# Mutating a nanobody against an allophanate hydrolase C-terminal domain-containing protein

Target, the allophanate hydrolase C-terminal domain-containing protein from Pseudonocardiaceae: MTLMFFNGGAMRGEPLHHLLEGAPFVAEAKTAPKYRFYAVGDQCPALYPVSHGGAAVIGEVYDVSLDDLRDKVLPSEPHELELGVVELADGSSAFAMLLRRPYTSHVALRDITDVGDWRAYKASA

Starting nanobody, numbered sequentially along the chain: QVQLQESGGGLVQAGGSLRLSCAASGNIPSDAPMGWYRQAPGKEREFVAAILRGDVTHYADSVKGRFTISRDNAKNTVYLQMNSLKPEDTAVYYCASLWADYWGQGTQVTVSS

Predicted complex (target, then binder):
Amino acid sequence: MTLMFFNGGAMRGEPLHHLLEGAPFVAEAKTAPKYRFYAVGDQCPALYPVSHGGAAVIGEVYDVSLDDLRDKVLPSEPHELELGVVELADGSSAFAMLLRRPYTSHVALRDITDVGDWRAYKASA
Amino acid sequence: QVQLQESGGGLVQAGGSLRLSCAASGNIPSDAPMGWYRQAPGKEREFVAAILRGDVTHYADSVKGRFTISRDNAKNTVYLQMNSLKPEDTAVYYCASLWADYWGQGTQVTVSS
């Protein structure tokens, strides 16, 4: 059982959701309030862990096989992101894509932490 | 801004083949996930095929083994080769850039029995 937290294009109703066909949906979830949330080039979302000033970010948890992680999820992600681990609001851990540290200052980021929800951000944009 | 233009649709008999093209203009990253979707009259738009970073491909079960998605980076073009066509493949086919949520206007494919 490999739990992964999704906060962007693979969620239900989003363009990349087909990548999760066959992966069991586990829960709607939020991260612990330890993350900033960005729109990277206004195309895809990214989480970044912080020690202070973080918020909870809304998403969905799926049971993703390691094969699907390698063959479907990772190839669908931008190079600015890397696989990491997040803390969920219930204290459990899940895999998630995180903004790579070198890209916190080198990419056009829009901080959308106050929205904390990719679907809501896209609807208001 | 990005524009996607589909071409290659038409009328074909069952068992025949068509190749759809999707030419992109503007700034689409060469590793961006691209996809094909289709919508038949009275139905919701459904996933057909995607091509991801490293030319990794995925297909809907209904087209697996018959359709092939490919990409030509030199031409900034994505293709859908459709073989062994069936009447149930009749639909408007849309090309999409999946990160940026850009869509083409669609091309009609009609498969007669």

All structures and binding outcomes here are computed predictions, not measurements.

## 1. L52R + R53M

In the binder's CDR2, Leu52 lies against target Pro75 and Ser76, while Arg53 hydrogen-bonds to the target backbone at Leu74, Pro75 and Glu77. What happens when both change?

Result: The variant is a far poorer predicted binder than the starting design, which remains the reference. No reliable pose emerges. Methionine cannot replace arginine's side-chain hydrogen bonds, but either mutation could be responsible.

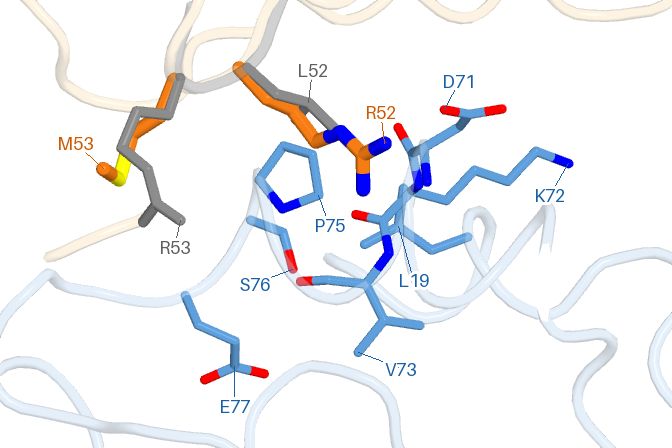
L52R + R53M laid onto the earlier pose near target Pro75, Ser76 and Glu77, with old side chains gray, new ones orange and target residues blue. Each close-up shows one of several predicted models, with close polar atoms joined by dashes; the text follows the consensus of the predictions, so the two can differ.

## 2. P33I

Pro33, in CDR1, rests on target Leu16. Can isoleucine do the same job?

Result: The mutation is predicted to be strongly deleterious, leaving the nanobody's placement uncertain. Proline's compact ring and backbone constraint may matter more here than hydrophobicity.

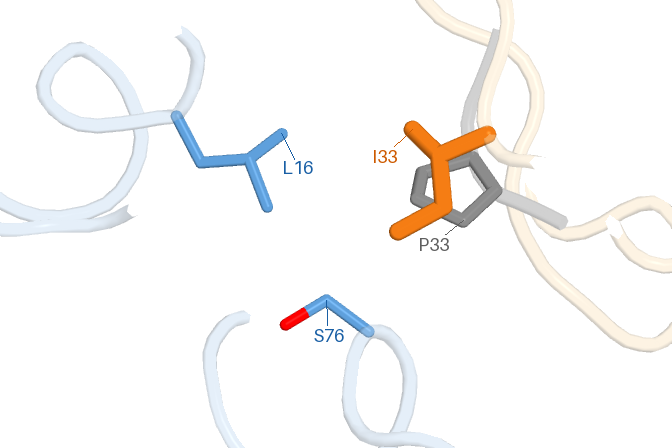
P33I beside target Leu16 and Ser76.

## 3. S97Y + D101G

In CDR3, Ser97 has no steady target contact, while Asp101 touches target Pro15 and forms a salt bridge with Lys122. How do tyrosine and glycine compare?

Result: This variant is a better predicted binder and becomes the reference. Tyr97 reaches target Gln43, adding packing and a hydrogen bond. These may outweigh the lost salt bridge and binder Trp99's lost packing against target Ser76. Gly101 only grazes Pro15.

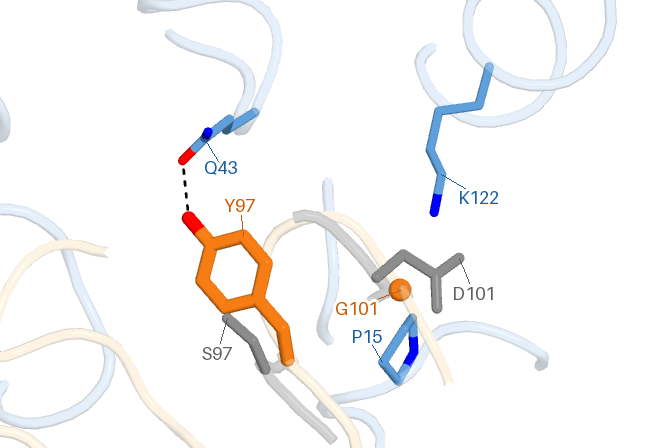
S97Y + D101G with target Pro15, Gln43 and Lys122.

## 4. H58Y

His58, in CDR2, hydrogen-bonds to the backbone of target Asp71 and leans on Lys72. Will a larger aromatic residue serve?

Result: Tyrosine is predicted to destabilize the complex severely, and no dependable pose is found. Its hydroxyl sits farther out than histidine's ring nitrogens and may not fit the same site.

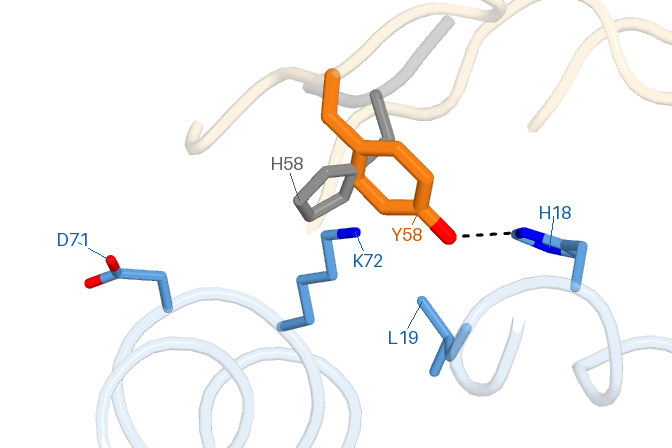
H58Y among target His18, Leu19, Asp71 and Lys72.

## 5. H58Y + L98V

What if the same replacement of His58 is paired with shortening CDR3's Leu98, which covers target Pro15 and Leu16?

Result: Again the variant is a much poorer predicted binder, with no settled pose. H58Y alone already does this, so valine's own effect is unknown.

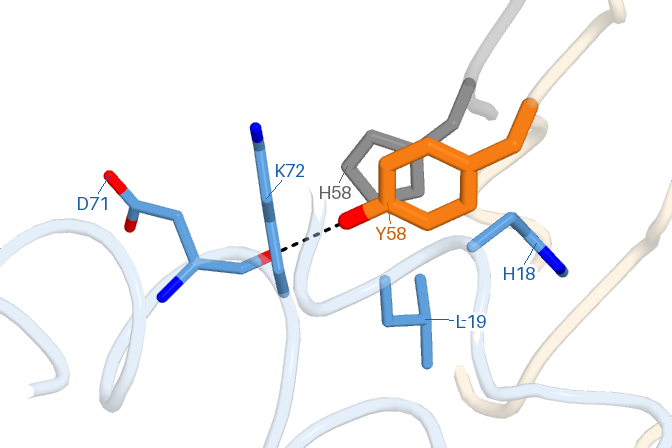
The H58Y mutation of this pair, near target His18, Leu19, Asp71 and Lys72.

## 6. L98I

Can Leu98's isomer take over its contacts with target Pro15 and Leu16?

Result: Isoleucine is predicted to be highly deleterious, and the binding mode becomes uncertain. It branches at the beta carbon, next to the backbone, which may crowd the loop or misdirect the side chain.

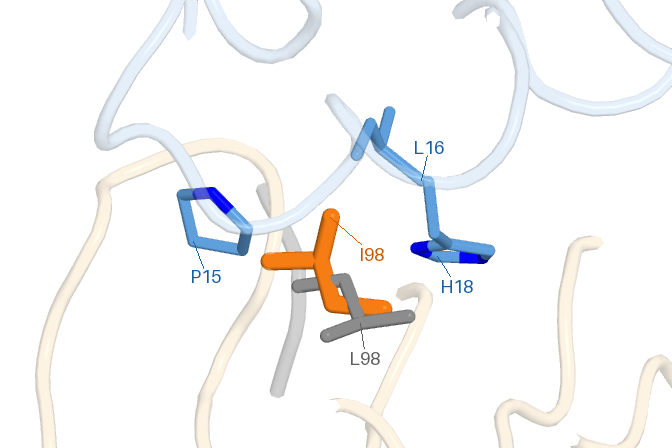
L98I facing target Pro15, Leu16 and His18.

## 7. Y97S

Tyr97 packs against target Gln43 and hydrogen-bonds to it. What does restoring serine do while Gly101 stays?

Result: The reversion is predicted to destabilize the complex greatly, and no convincing pose remains. Tyr97 therefore matters in this background, probably because serine is too short to reach Gln43. Whether Gly101 adds anything is unresolved.

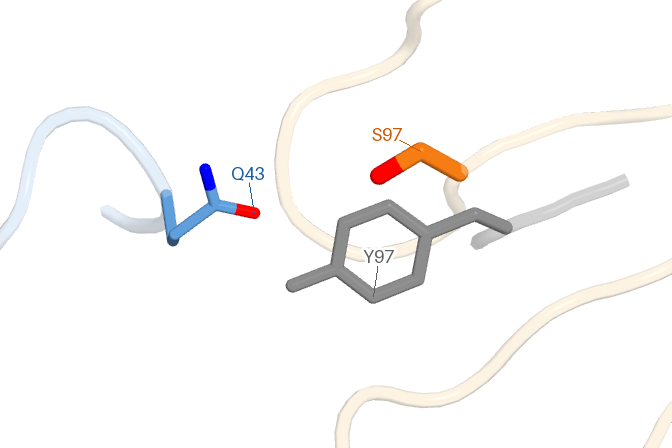
Y97S next to target Gln43.

## 8. V56R + H58D

In CDR2, Val56 touches target Pro75, and His58 contacts Asp71 and Lys72. How do charged replacements fare?

Result: The pair yields a far poorer predicted binder that cannot be placed reliably. Aspartate lacks histidine's ring and hydrogen-bond donor, and arginine may suit Pro75 poorly, but their effects cannot be separated.

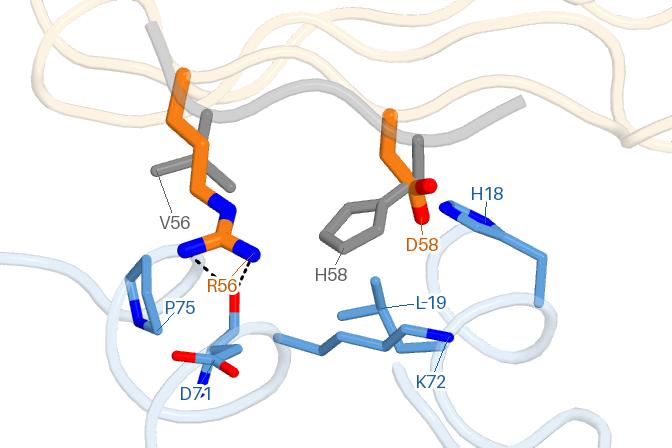
V56R + H58D near target Asp71, Lys72 and Pro75.

## 9. A100T

Ala100, in CDR3, sits against target Gln43. What does a somewhat larger, polar side chain do?

Result: A100T is predicted to be beneficial and joins the reference. Threonine keeps the Gln43 contact, and binder Trp99 gains packing against target Cys44. The added bulk may seat the loop more snugly.

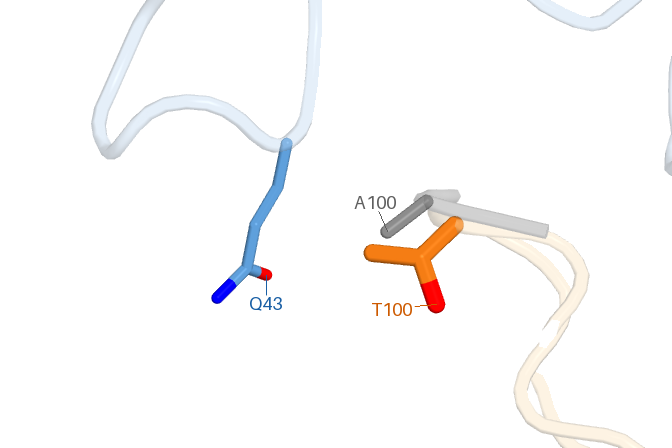
A100T beside target Gln43.

## 10. D31L + R53L

CDR1's Asp31 only brushes target His79, while Arg53 bonds to the target backbone at Leu74, Pro75 and Glu77. Can both become leucine?

Result: Together they are predicted to be severely deleterious, with no trustworthy pose. Losing arginine's hydrogen-bond donors is a plausible cause, though neither mutation is tested alone.

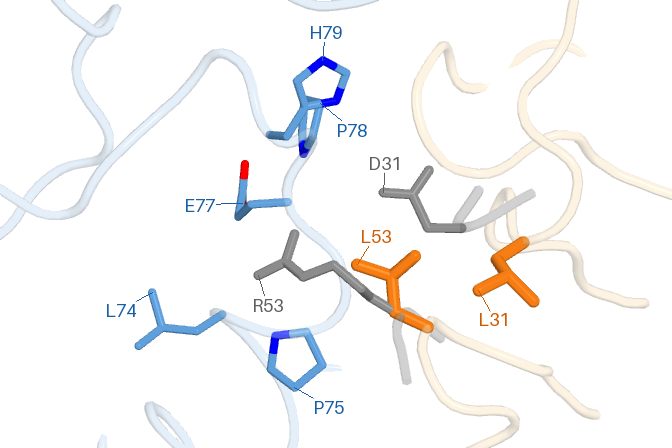
D31L + R53L along target Leu74, Pro75, Glu77 and His79.

## 11. D31A + W99Y

Asp31 lies at the edge of target His79. CDR3's Trp99 presses on target Cys44 and Pro78 and hydrogen-bonds to the Ser76 backbone. Do smaller residues suffice?

Result: This is a much poorer predicted binder, and its pose is unresolved. Tyrosine probably cannot reproduce tryptophan's broad surface and hydrogen-bond geometry, although D31A may contribute.

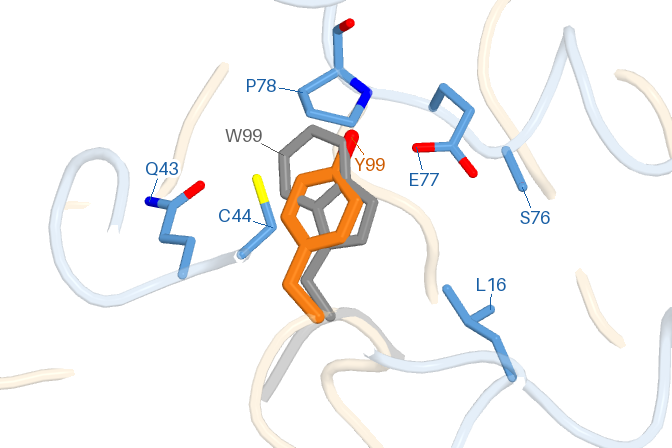
The W99Y mutation with target Cys44, Ser76 and Pro78.

## 12. L98Q

In the current reference, Leu98 contacts target Leu16. How does polar glutamine compare?

Result: The mutation is predicted to be roughly neutral, so Leu98 stays. Gln98 still meets Leu16 and adds packing and a hydrogen bond with target His18. The cost of partly burying an amide may offset those gains.

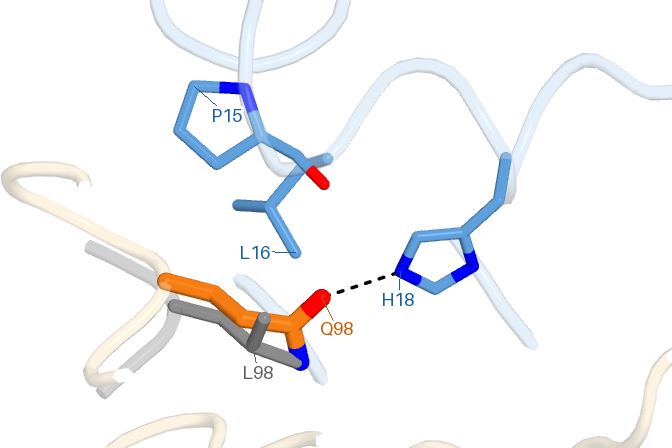
L98Q near target Pro15, Leu16 and His18.

## 13. W99L

Can an aliphatic side chain stand in for Trp99 against target Cys44, Pro78 and the Ser76 backbone?

Result: Leucine is predicted to destabilize the complex sharply. It contacts target Gln43 and Cys44 but loses Pro78 and the Ser76 hydrogen bond, which likely explains the decline. A new backbone hydrogen bond between binder Asn27 and target Gln43 does not compensate.

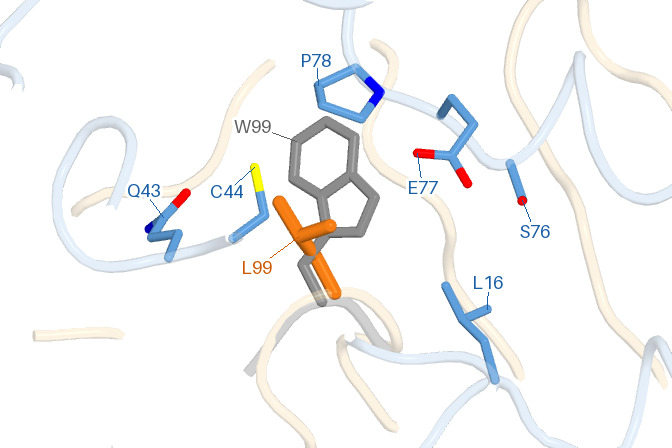
W99L among target Gln43, Cys44, Ser76 and Pro78.

## 14. P29L

Pro29, in CDR1, makes no lasting contact with the target. What changes with leucine?

Result: The variant is a better predicted binder and takes over as the reference. Leu29 packs against target Gln43, and binder Asn27 gains a backbone hydrogen bond with that same residue. A longer side chain and freer backbone may let CDR1 settle there.

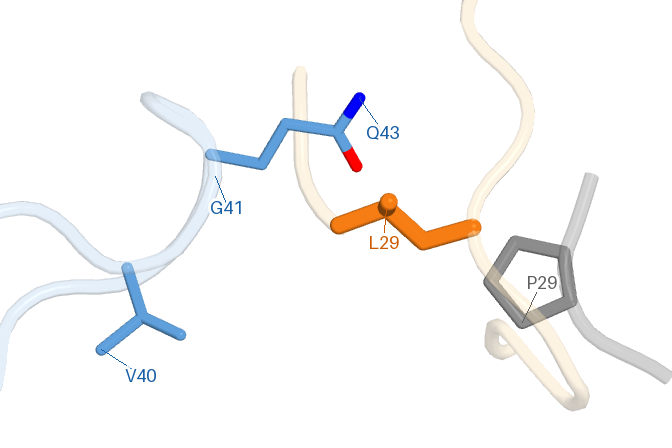
P29L near target Val40, Gly41 and Gln43.

## 15. L98T

Leu98 still rests on target Leu16. Is threonine an adequate substitute?

Result: L98T is predicted to be strongly deleterious. Thr98 keeps the Leu16 contact, so the contacts alone do not explain this. Since glutamine is tolerated and isoleucine is not, beta-branching seems a likelier cause than polarity.

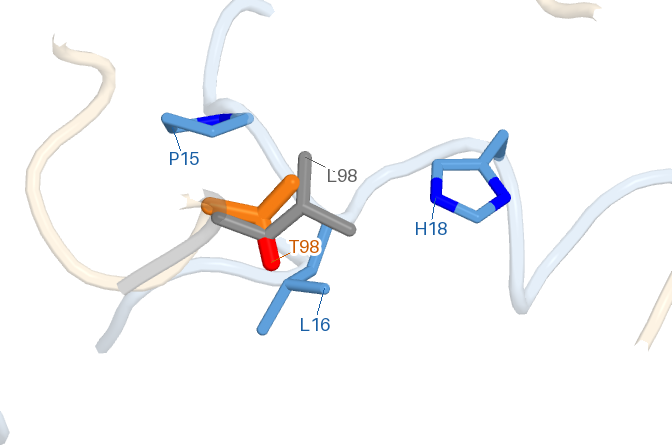
L98T opposite target Pro15, Leu16 and His18.

## 16. V56H + L98F

Val56 touches target Pro75, and Leu98 touches target Leu16. What do rings at both positions do?

Result: The pair is predicted to stabilize the complex and becomes the reference. His56 keeps the Pro75 contact, while Phe98 spans target Pro15, Leu16 and His18. Binder His58 trades its Asp71 hydrogen bond for one to target His18 and gains packing against His18 and Leu19. Binder Tyr37 loses its bond to His18. Broader coverage of this patch may explain the gain, but neither mutation can be credited alone.

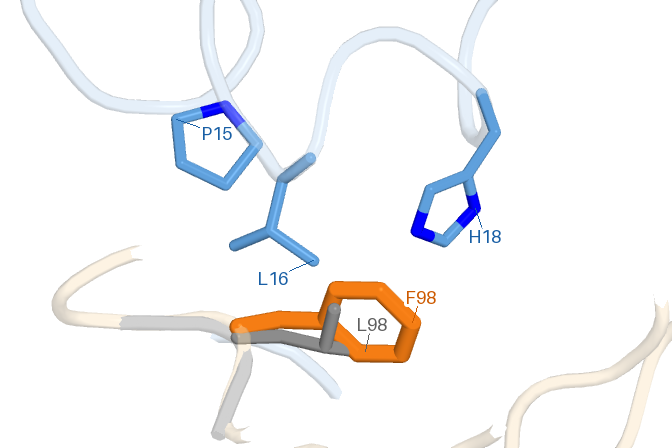
The L98F mutation with target Pro15, Leu16 and His18.

## What does this target want from a binder?

The best design carries P29L + V56H + S97Y + L98F + A100T + D101G. It is a far better predicted binder than the start, with a confidently modelled interface.

Final sequence: QVQLQESGGGLVQAGGSLRLSCAASGNILSDAPMGWYRQAPGKEREFVAAILRGDHTHYADSVKGRFTISRDNAKNTVYLQMNSLKPEDTAVYYCAYFWTGYWGQGTQVTVSS

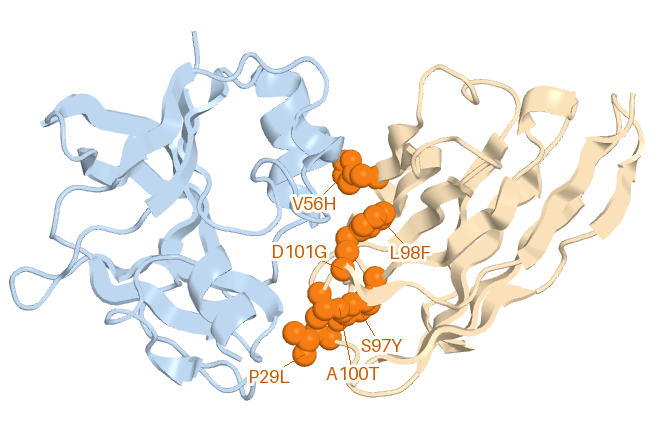
The final complex, with the target pale blue, the binder pale orange and side chains that differ from the start as orange spheres.

The predictions favor covering three target patches. At Pro15 to Leu19, they favor binder Pro33, His58 and a residue at 98 without beta-branching, which is phenylalanine in the best design. Framework Tyr37 and Phe47 also contact this patch.

Along target Leu74 to Pro78, they favor Trp99's large, hydrogen-bonding ring. Arg53's bonds to the target backbone, with Leu52 and His56 against Pro75, also look worth keeping, though these positions never change singly. Around target Gln43, they favor side chains that reach it and pack closely: Leu29, Thr100 and Tyr97, which also hydrogen-bonds.

The predictions disfavor smaller residues at 99, isoleucine or threonine at 98, isoleucine at 33, tyrosine at 58, and serine at 97 alongside Gly101. The salt bridge to target Lys122 appears dispensable when binder Tyr97 is present.